Designing a minibinder against a SixA phosphatase

How does a small helical protein hold on to a surface made mostly of loops and crowded with charge? That is the problem posed by this site on a SixA phosphatase family protein from Balneatrix alpica. Lysines and arginines lie near exposed hydrophobic side chains, and a binder has to accommodate both without burying charges it cannot pair.

The target sequence: MMKYLTLVRHAKSCWKNPLLKDHQRPLNRRGAEDAPRVGRHIAEQISQGVLPSVDLILHSDALRTCATAKLLANELGLLPQQLLASPALYECNGETLLNHIRLTQNSIQHLLVVGHNPGLMECYEELSDFRRDKFPTGAVLHLALPLLEDWQQLQSGQAEVRQFIRPKSLP

The starting design, an 82-residue minibinder: MSAKEKIKEILRMLLGMLKELMEDDDDYEEYVEEFSAVFGMLIEVSGDDSYYDYMEEFKRLLKAGKVEEAYEFIKKILKEVE

This is the structural model for those sequences.
């Protein structure tokens, strides 16, 4: 079975309270509106057969990534046990992110990751030819892994880019 | 945490905000309240009136659309504090 990896940068966060720890910065109003819109778009792609259903959302433990993941899961119809928070993913580099992706159970065919830059960019640059100057908040990159049988075997260059989406490009 | 360490943390917060603004292709107007709040805290923690002048120069650069120059301006201040 072909595996899919979707990389999502958390939706836009709020900077209005400088006394909050970085872990505790919530989504702002735009981010809270963007995340459901992104989730509905992904759900539509799945209903059209463009992508397989998402089996698991892996995310860091920052409030902004948790909130983004929950809003996406709601639109995707996922159950709470299909979300996995990992403190190790908080502002991690691409190597750490890849190592965590490799720990994914093989029953998971479509993994969605909600994370941070630069780790997300380092990750997709390792896995694919995809290059962009910027990977904005709420951006989505769908990667296919056509030859991957086991997540533990994930290697550099194996991913094929299917689509890049940013919230500002959605209706 | 010392005042110096708090100042550095706040300056890094400003850098993060500017980077997100650039990455999202946003206008500075979307961040005016947030910049004001963060710079207000920077002024309060520093107790140094020169930060009022820094705030005015920062705002001038942003109003002129010079976001990259505003970023470098904050980086320079951060290096001077270190």
């Amino acid at each position: 079975m072909m595996k899919y990896l979707t990389l999502v940068r958390h939706a836009k966060s709020c900077w209005k309270n400088p006394l909050l720890k970085d872990h505790q910065r919530p989504l702002n109003r735009r981010g809270a509106e963007d995340a459901p819109r992104v989730g509905r778009h992904i759900a539509e792609q799945i209903s059209q057969g463009v992508l397989p259903s998402v089996d698991l959302i892996l995310h860091s433990d920052a409030l902004r990534t948790c909130a983004t993941a929950k809003l996406l899961a709601n639109e995707l119809g996922l159950l709470p046990q299909q979300l996995l928070a990992s403190p190790a993913l908080y502002e991690c580099n691409g190597e750490t992110l890849l190592n965590h992706i490799r720990l994914t159970q093989n029953s998971i065919q479509h993994l969605l990751v909600v994370g941070h830059n630069p780790g997300l960019m380092e990750c997709y640059e390792e896995l694919s030819d995809f290059r962009r100057d910027k990977f904005p908040t709420g951006a989505v990159l769908h990667l296919a892994l056509p030859l991957l049988e086991d997540w533990q075997q994930l290697q550099s260059g194996q991913a094929e880019v299917r689509q890049f989406i940013r919230p500002k490009s959605l209706p | 945490m010392s005042a110096k360490e708090k100042i550095k943390e706040i300056l890094r917060m400003l850098l993060g905000m500017l980077k997100e603004l650039m990455e999202d292709d946003d206008d500075y107007e979307e961040y005016v309240e947030e910049f004001s709040a963060v710079f207000g805290m920077l002024i309060e923690v520093s107790g140094d009136d020169s930060y009022y002048d820094y705030m005015e120069e920062f705002k001038r650069l942003l109003k002129a659309g010079k976001v990259e120059e505003a970023y470098e301006f904050i980086k320079k201040i951060l290096k001077e504090v270190e």

All structures and outcomes here are computed, and none has been tested by experiment. Each trial adds mutations to the reference, meaning the best design so far. Mutations are always in the binder, and target residues are identified as such.

Trial 1. M13V and M22K change the first helix, where M13 rests on the target's W15 and P18 and M22 makes a backbone hydrogen bond to its K134. The variant's predicted grip is tighter than before, and it becomes the reference. V13 and K22 keep those contacts, while the binder's K6 now reaches the target's L19, and I10 its P18 and L19. The smaller valine may let the helix settle closer, though neither mutation is tested alone.

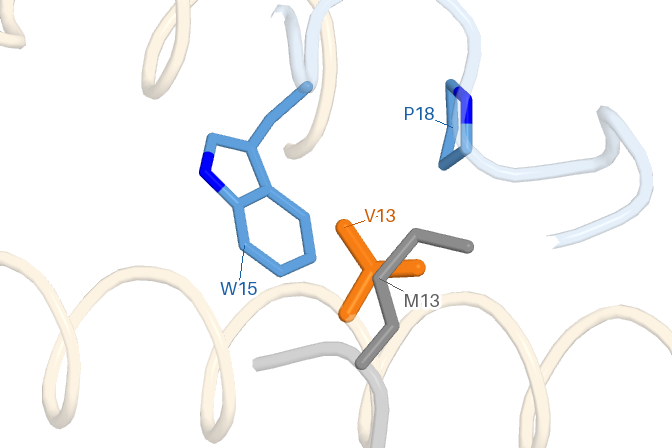
M13V beside the target's W15 and P18, with the old side chain gray, the new one orange and target residues blue. Each close-up shows one of several predicted models, with close polar atoms joined by dashes; the text follows the consensus of the predictions, so the two can differ.

Trial 2. E9K and G16R replace a glutamate that leans on the target's L19 and a glycine that only grazes its W15. Modeling suggests that the binder retains about the same affinity, so the reference stays. K9 adds a hydrogen bond to the backbone of the target's L19. R16 lies against the target's W15 and forms salt bridges with its D22 and E91, but also approaches its R25 and R64. That repulsion, or lost packing on the target's T137, may offset the gains.

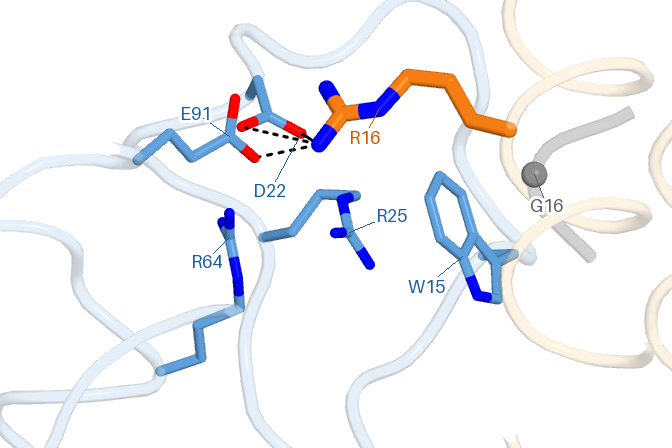
G16R with the target's W15, D22, R25, R64 and E91.

Trial 3. D25G and M41V come next. D25, in the loop after the first helix, pairs with the target's K134 and hydrogen-bonds through its backbone to the target's K168. M41, in the second helix, touches the target's P18. Predicted binding is stronger than the reference's, and both mutations are carried forward. G25 keeps the backbone bond but gives up the salt bridge, and V41 still meets the proline. The contacts do not explain the gain, though glycine might help the loop turn.

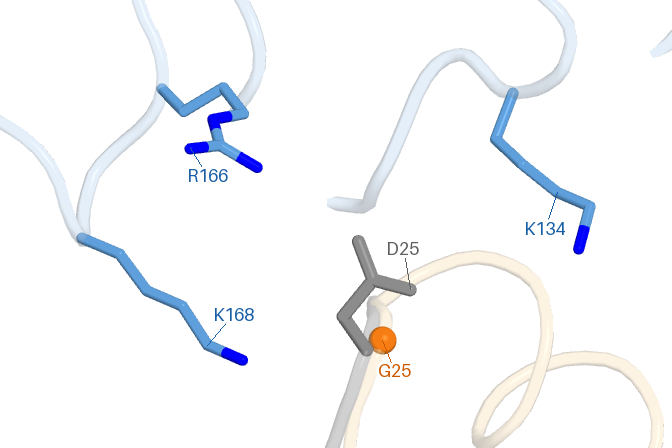
D25G with the target's K134, R166 and K168.

Trial 4. D26E and E34K alter a pair of acidic residues. D26 forms salt bridges with the target's K12, R30 and K168, while E34 packs against its W15 and K16 and hydrogen-bonds to its N28. The target is expected to be bound far worse than by the reference. E26 still pairs with the target's K12 and R30 but misses K168, and K34 finds no stable partner. The longer acid may fit the basic cluster poorly, and the new lysine may be repelled by the target's K16.

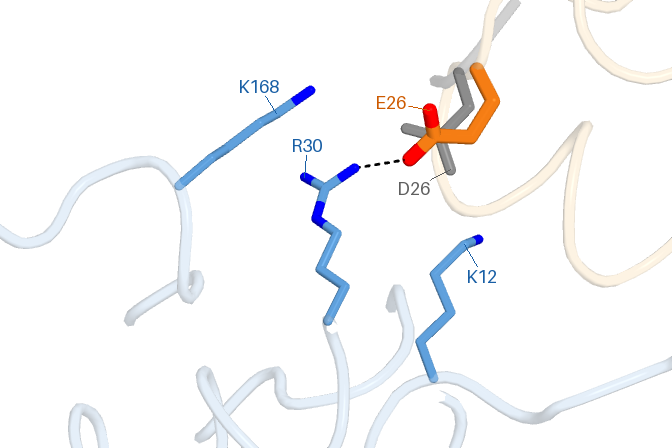
D26E with the target's K12, R30 and K168.

Trial 5. E23Y and D24E sit at the end of the first helix. E23 pairs with the target's R9 and touches its K134. D24 pairs with the target's K12, packs on its P136 and T137, and hydrogen-bonds to its T137 and K168. The modeled grip is far looser than before. Y23 moves to the target's N117, M121 and F135, and E24 turns from the target's K12 to its R9. The binder's D26 also loses the target's K12 and R30, suggesting that the whole acidic turn has shifted.

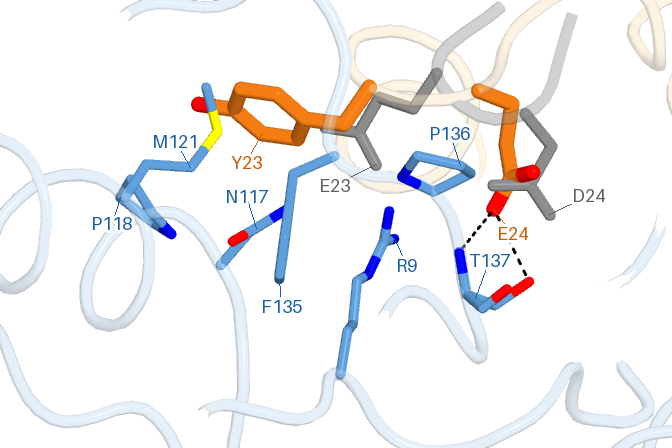
D24E and E23Y with the target's R9, N117, P118, M121, F135, P136 and T137.

Trial 6. I10T and E33D shorten an isoleucine lying on the target's P18 and L19 and a glutamate paired with its K16. Modeling suggests that affinity is roughly unchanged, and neither mutation is kept. T10 touches only the proline, and D33 hardly reaches the lysine. The lost contacts appear dispensable, perhaps because they lie at the edge of the interface.

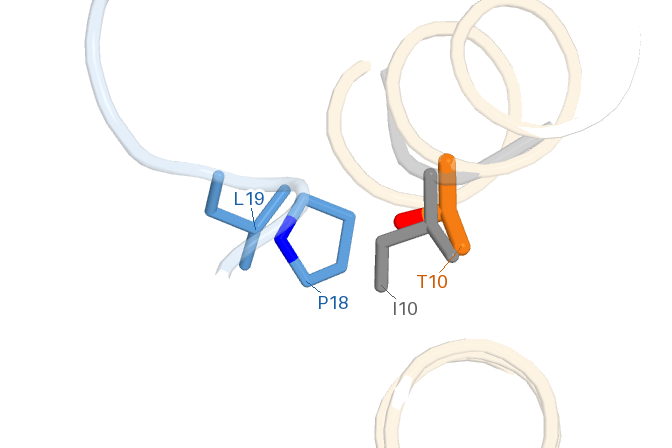
I10T with the target's P18 and L19.

Trial 7. V13F and G25F put aromatic rings in place of the valine on the target's W15 and P18 and the glycine whose backbone bonds to its K168. Computed binding is much weaker than the reference's. F13 extends to the target's N17 and R25, while F25 has no lasting contact. The binder's K6 loses the target's L19, and its E20 no longer pairs with the target's K12. Either ring could be responsible, by propping up the helix or distorting the loop.

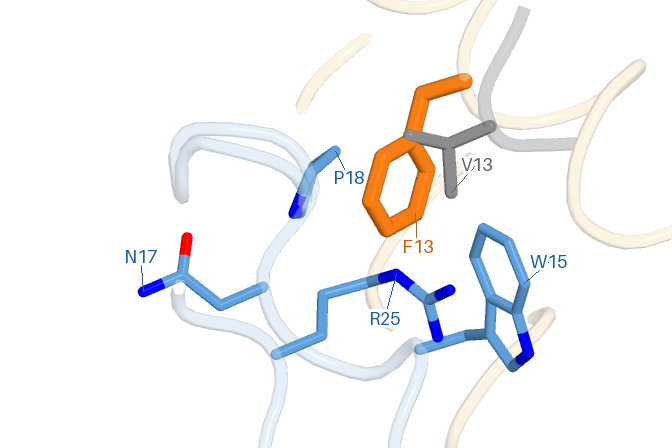
V13F with the target's W15, N17, P18 and R25.

Trial 8. I10L and E33Q revisit the residues that meet the target's P18 and L19 and its K16. The target is predicted to be bound far worse than by the reference. L10 keeps only the proline, Q33 loses the lysine, and the binder's V13 slips off the target's P18. Trial 6 tolerated similar losses at positions 10 and 33, so those alone are an unlikely cause. Leucine may seat the helix differently from the beta-branched isoleucine and threonine, although E33Q could also contribute.

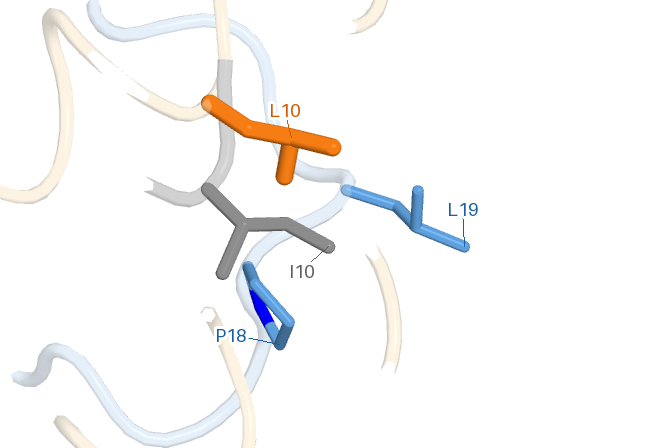
I10L with the target's P18 and L19.

Trial 9. I10E and V41A change residues that approach the target's P18 from different helices, with I10 also covering its L19. The predicted grip is far looser than before. No reliable bound arrangement emerges, so there are no new contacts to read. Putting a charge against this nonpolar patch while trimming the valine plausibly undermines the packing.

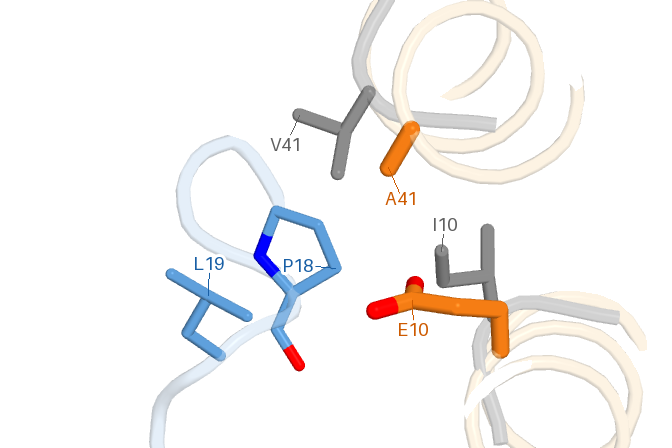
I10E and V41A with the target's P18 and L19.

Trial 10. D26E is now combined with E34L. In the reference, D26 sits among the target's K12, R30 and K168, and E34 meets its W15, K16 and N28. Modeling suggests a large loss of affinity. E26 again misses the target's K168, and L34 touches only its K16. As in trial 4, the binder's E20 trades the target's K12 for S13. The repeated shift hints that D26E disturbs the network, but both trials also remove E34.

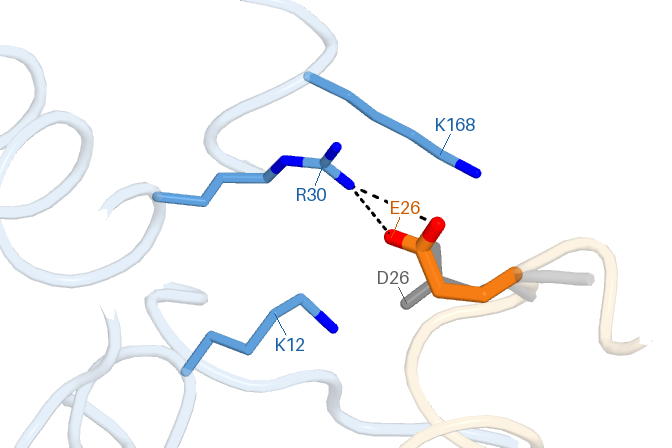
D26E with the target's K12, R30 and K168.

Trial 11. E23Q and D26W remove the acid paired with the target's R9 and the acid shared by its K12, R30 and K168. Binding is computed to be far weaker than the reference's. Q23 hydrogen-bonds to the target's N117, and W26 merely brushes its K168. The binder's D24 picks up the target's R9, but neutral side chains probably leave too much positive charge unanswered.

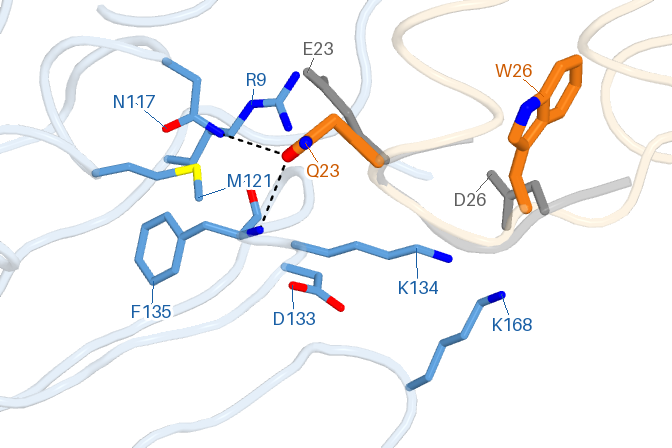
E23Q and D26W with the target's R9, N117, M121, D133, K134, F135 and K168.

Trial 12. V13L, G16V and E34L all border the target's W15. V13 packs on it and the nearby P18, G16 skims it, and E34 meets it along with the target's K16 and N28. The target is expected to be bound much worse than by the reference. The model cannot place the binder with confidence. Crowding around the tryptophan or the loss of E34's polar group might be the cause, but the mutations cannot be separated.

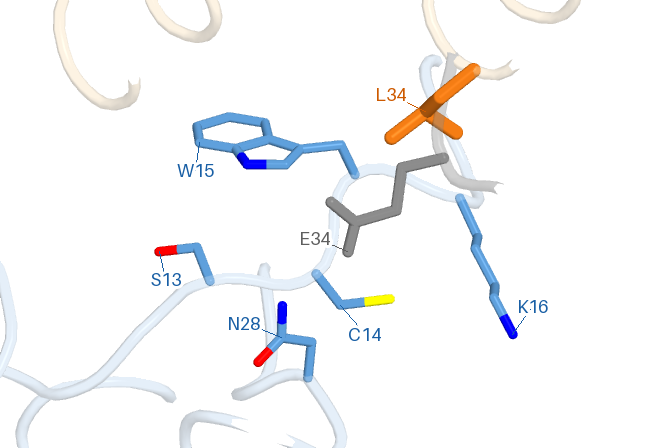
E34L with the target's S13, C14, W15, K16 and N28.

Trial 13. E9K and G16R return, joined by I43A. Here E9 only grazes the target's L19, G16 does the same to its W15, and I43 in the second helix has no stable target contact. The predicted grip is tighter than before, making this the new reference. K9 packs on the target's L19 and bonds to its backbone. R16 again meets the target's W15, D22 and E91, close to its R25 and R64, while A43 stays off the interface. The difference from trial 2 could come from an indirect effect of I43A or from the mutations adopted in trial 3.

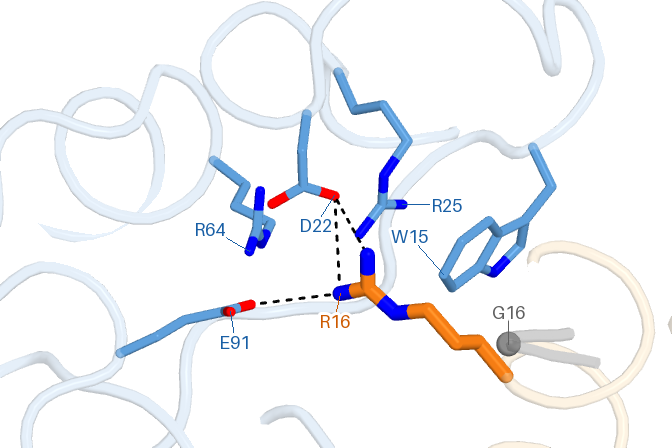
G16R with the target's W15, D22, R25, R64 and E91.

Trial 14. K9R and E34Y replace the lysine bonded to the backbone of the target's L19 and the glutamate that packs on its W15 and K16 and bonds to the W15 backbone. Modeling suggests that the binder loses affinity. Its R9 bonds to the backbone of the target's L19 and L20 but no longer packs on L19. Y34 reaches the target's C14 and N28 but drops the backbone bond, and the binder's E33 and A37 lose the target's K16. The bulky ring may push the second helix away.

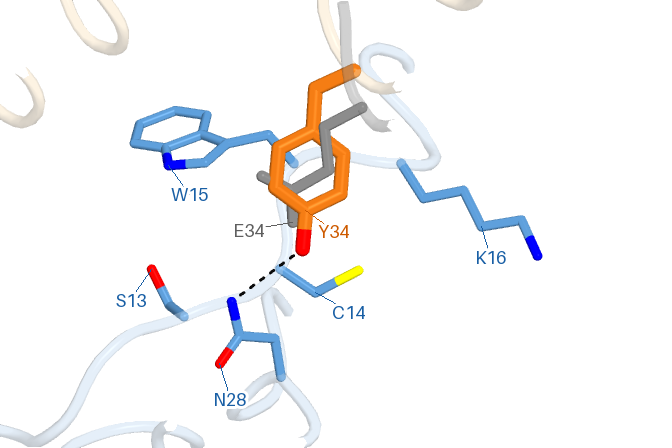
E34Y with the target's S13, C14, W15, K16 and N28.

Trial 15. K22M and V41M restore the original methionines, where K22 hardly touches the target's K134 and V41 rests on its P18. Predicted binding is weaker than the reference's. M22 remains peripheral, and M41 contacts the target's L19 as well as P18. The contacts offer no clear reason for the decline, since the longer side chain at position 41 actually touches more of the target.

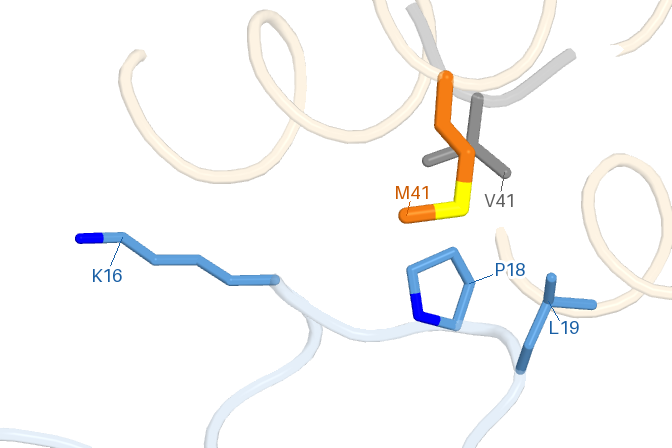
V41M with the target's K16, P18 and L19.

Trial 16. K9R is paired with E23M, changing the lysine on the target's L19 and the glutamate that meets its R9 and K134. The target is predicted to be bound far worse than by the reference. The binder's new arginine packs on the target's L19 and bonds to the L19 and L20 backbone, while M23 moves to the target's N117. The binder's E20 and D24 now pair with the target's R9, and E20 loses its salt bridge to K12 and hydrogen bond to W15 on the target. Removing E23 seems to draw neighboring acids out of place, though K9R may share the blame.

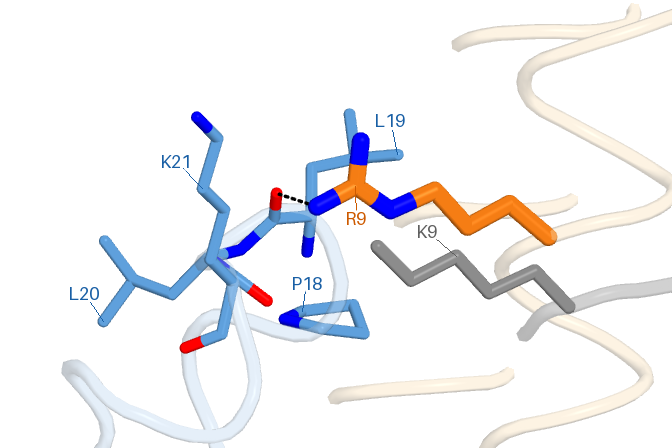
K9R with the target's P18, L19, L20 and K21.

Trial 17. D26Q and Y31E move a negative charge. D26 pairs with the target's K12, R30 and K168, and Y31 packs against and hydrogen-bonds to that same K12. The modeled grip is looser than before. Q26 only rests on the target's R30, while E31 forms a salt bridge with its K12. The binder's E20 and E34 also stop packing on the target's W15. An acid at position 31 apparently cannot make up for losing both the aspartate and the aromatic ring.

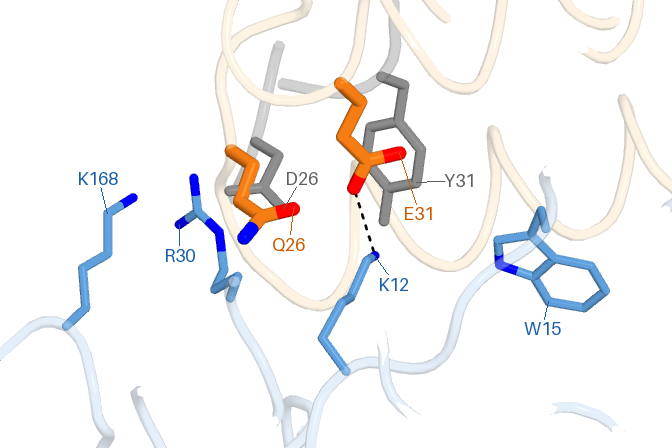
D26Q and Y31E with the target's K12, W15, R30 and K168.

The best design overall comes from trial 13 and carries E9K, M13V, G16R, M22K, D25G, M41V and I43A. It is predicted to bind far better than the starting design, with a confidently modeled interface.

The final sequence: MSAKEKIKKILRVLLRMLKELKEDGDDYEEYVEEFSAVFGVLAEVSGDDSYYDYMEEFKRLLKAGKVEEAYEFIKKILKEVE

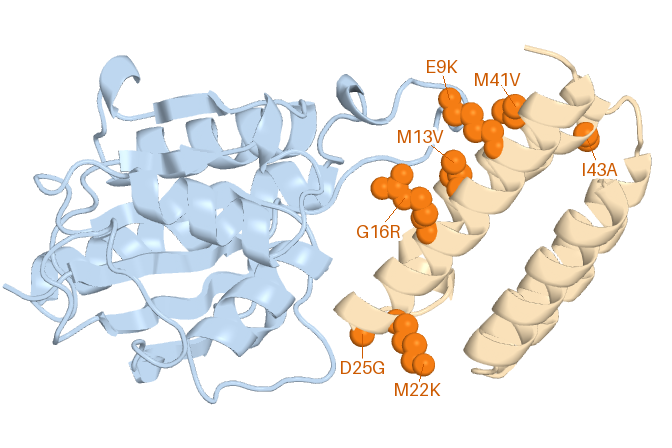
The final complex, with the target pale blue, the binder pale orange and side chains that differ from the start as orange spheres.

What does this target want? The predictions favor an acidic turn facing its basic cluster. The binder's E20 and D24 meet the target's K12 and T137, E23 pairs with its R9, D26 sits among its K12, R30 and K168, and E30 also pairs with R30. Glycine suits position 25, and Y31 supports the target's K12. Every variant that replaces E23, D26 or E34 is predicted to bind less well, although each carries other mutations too.

Over the target's W15, P18 and L19, the predictions favor compact hydrophobic side chains: I10, V13, V38 and V41 on the binder, with M17 and E34 also against the tryptophan. The best design adds K9 along the target's L19 and R16 reaching its D22 and E91, a pair whose benefit appears to depend on the rest of the sequence.

The models argue against lengthening or neutralizing the acids of the turn, enlarging positions 13 and 25, or putting a charge at position 10. Extra contacts from a larger side chain seem to be worth little if the charge network shifts to make room for it.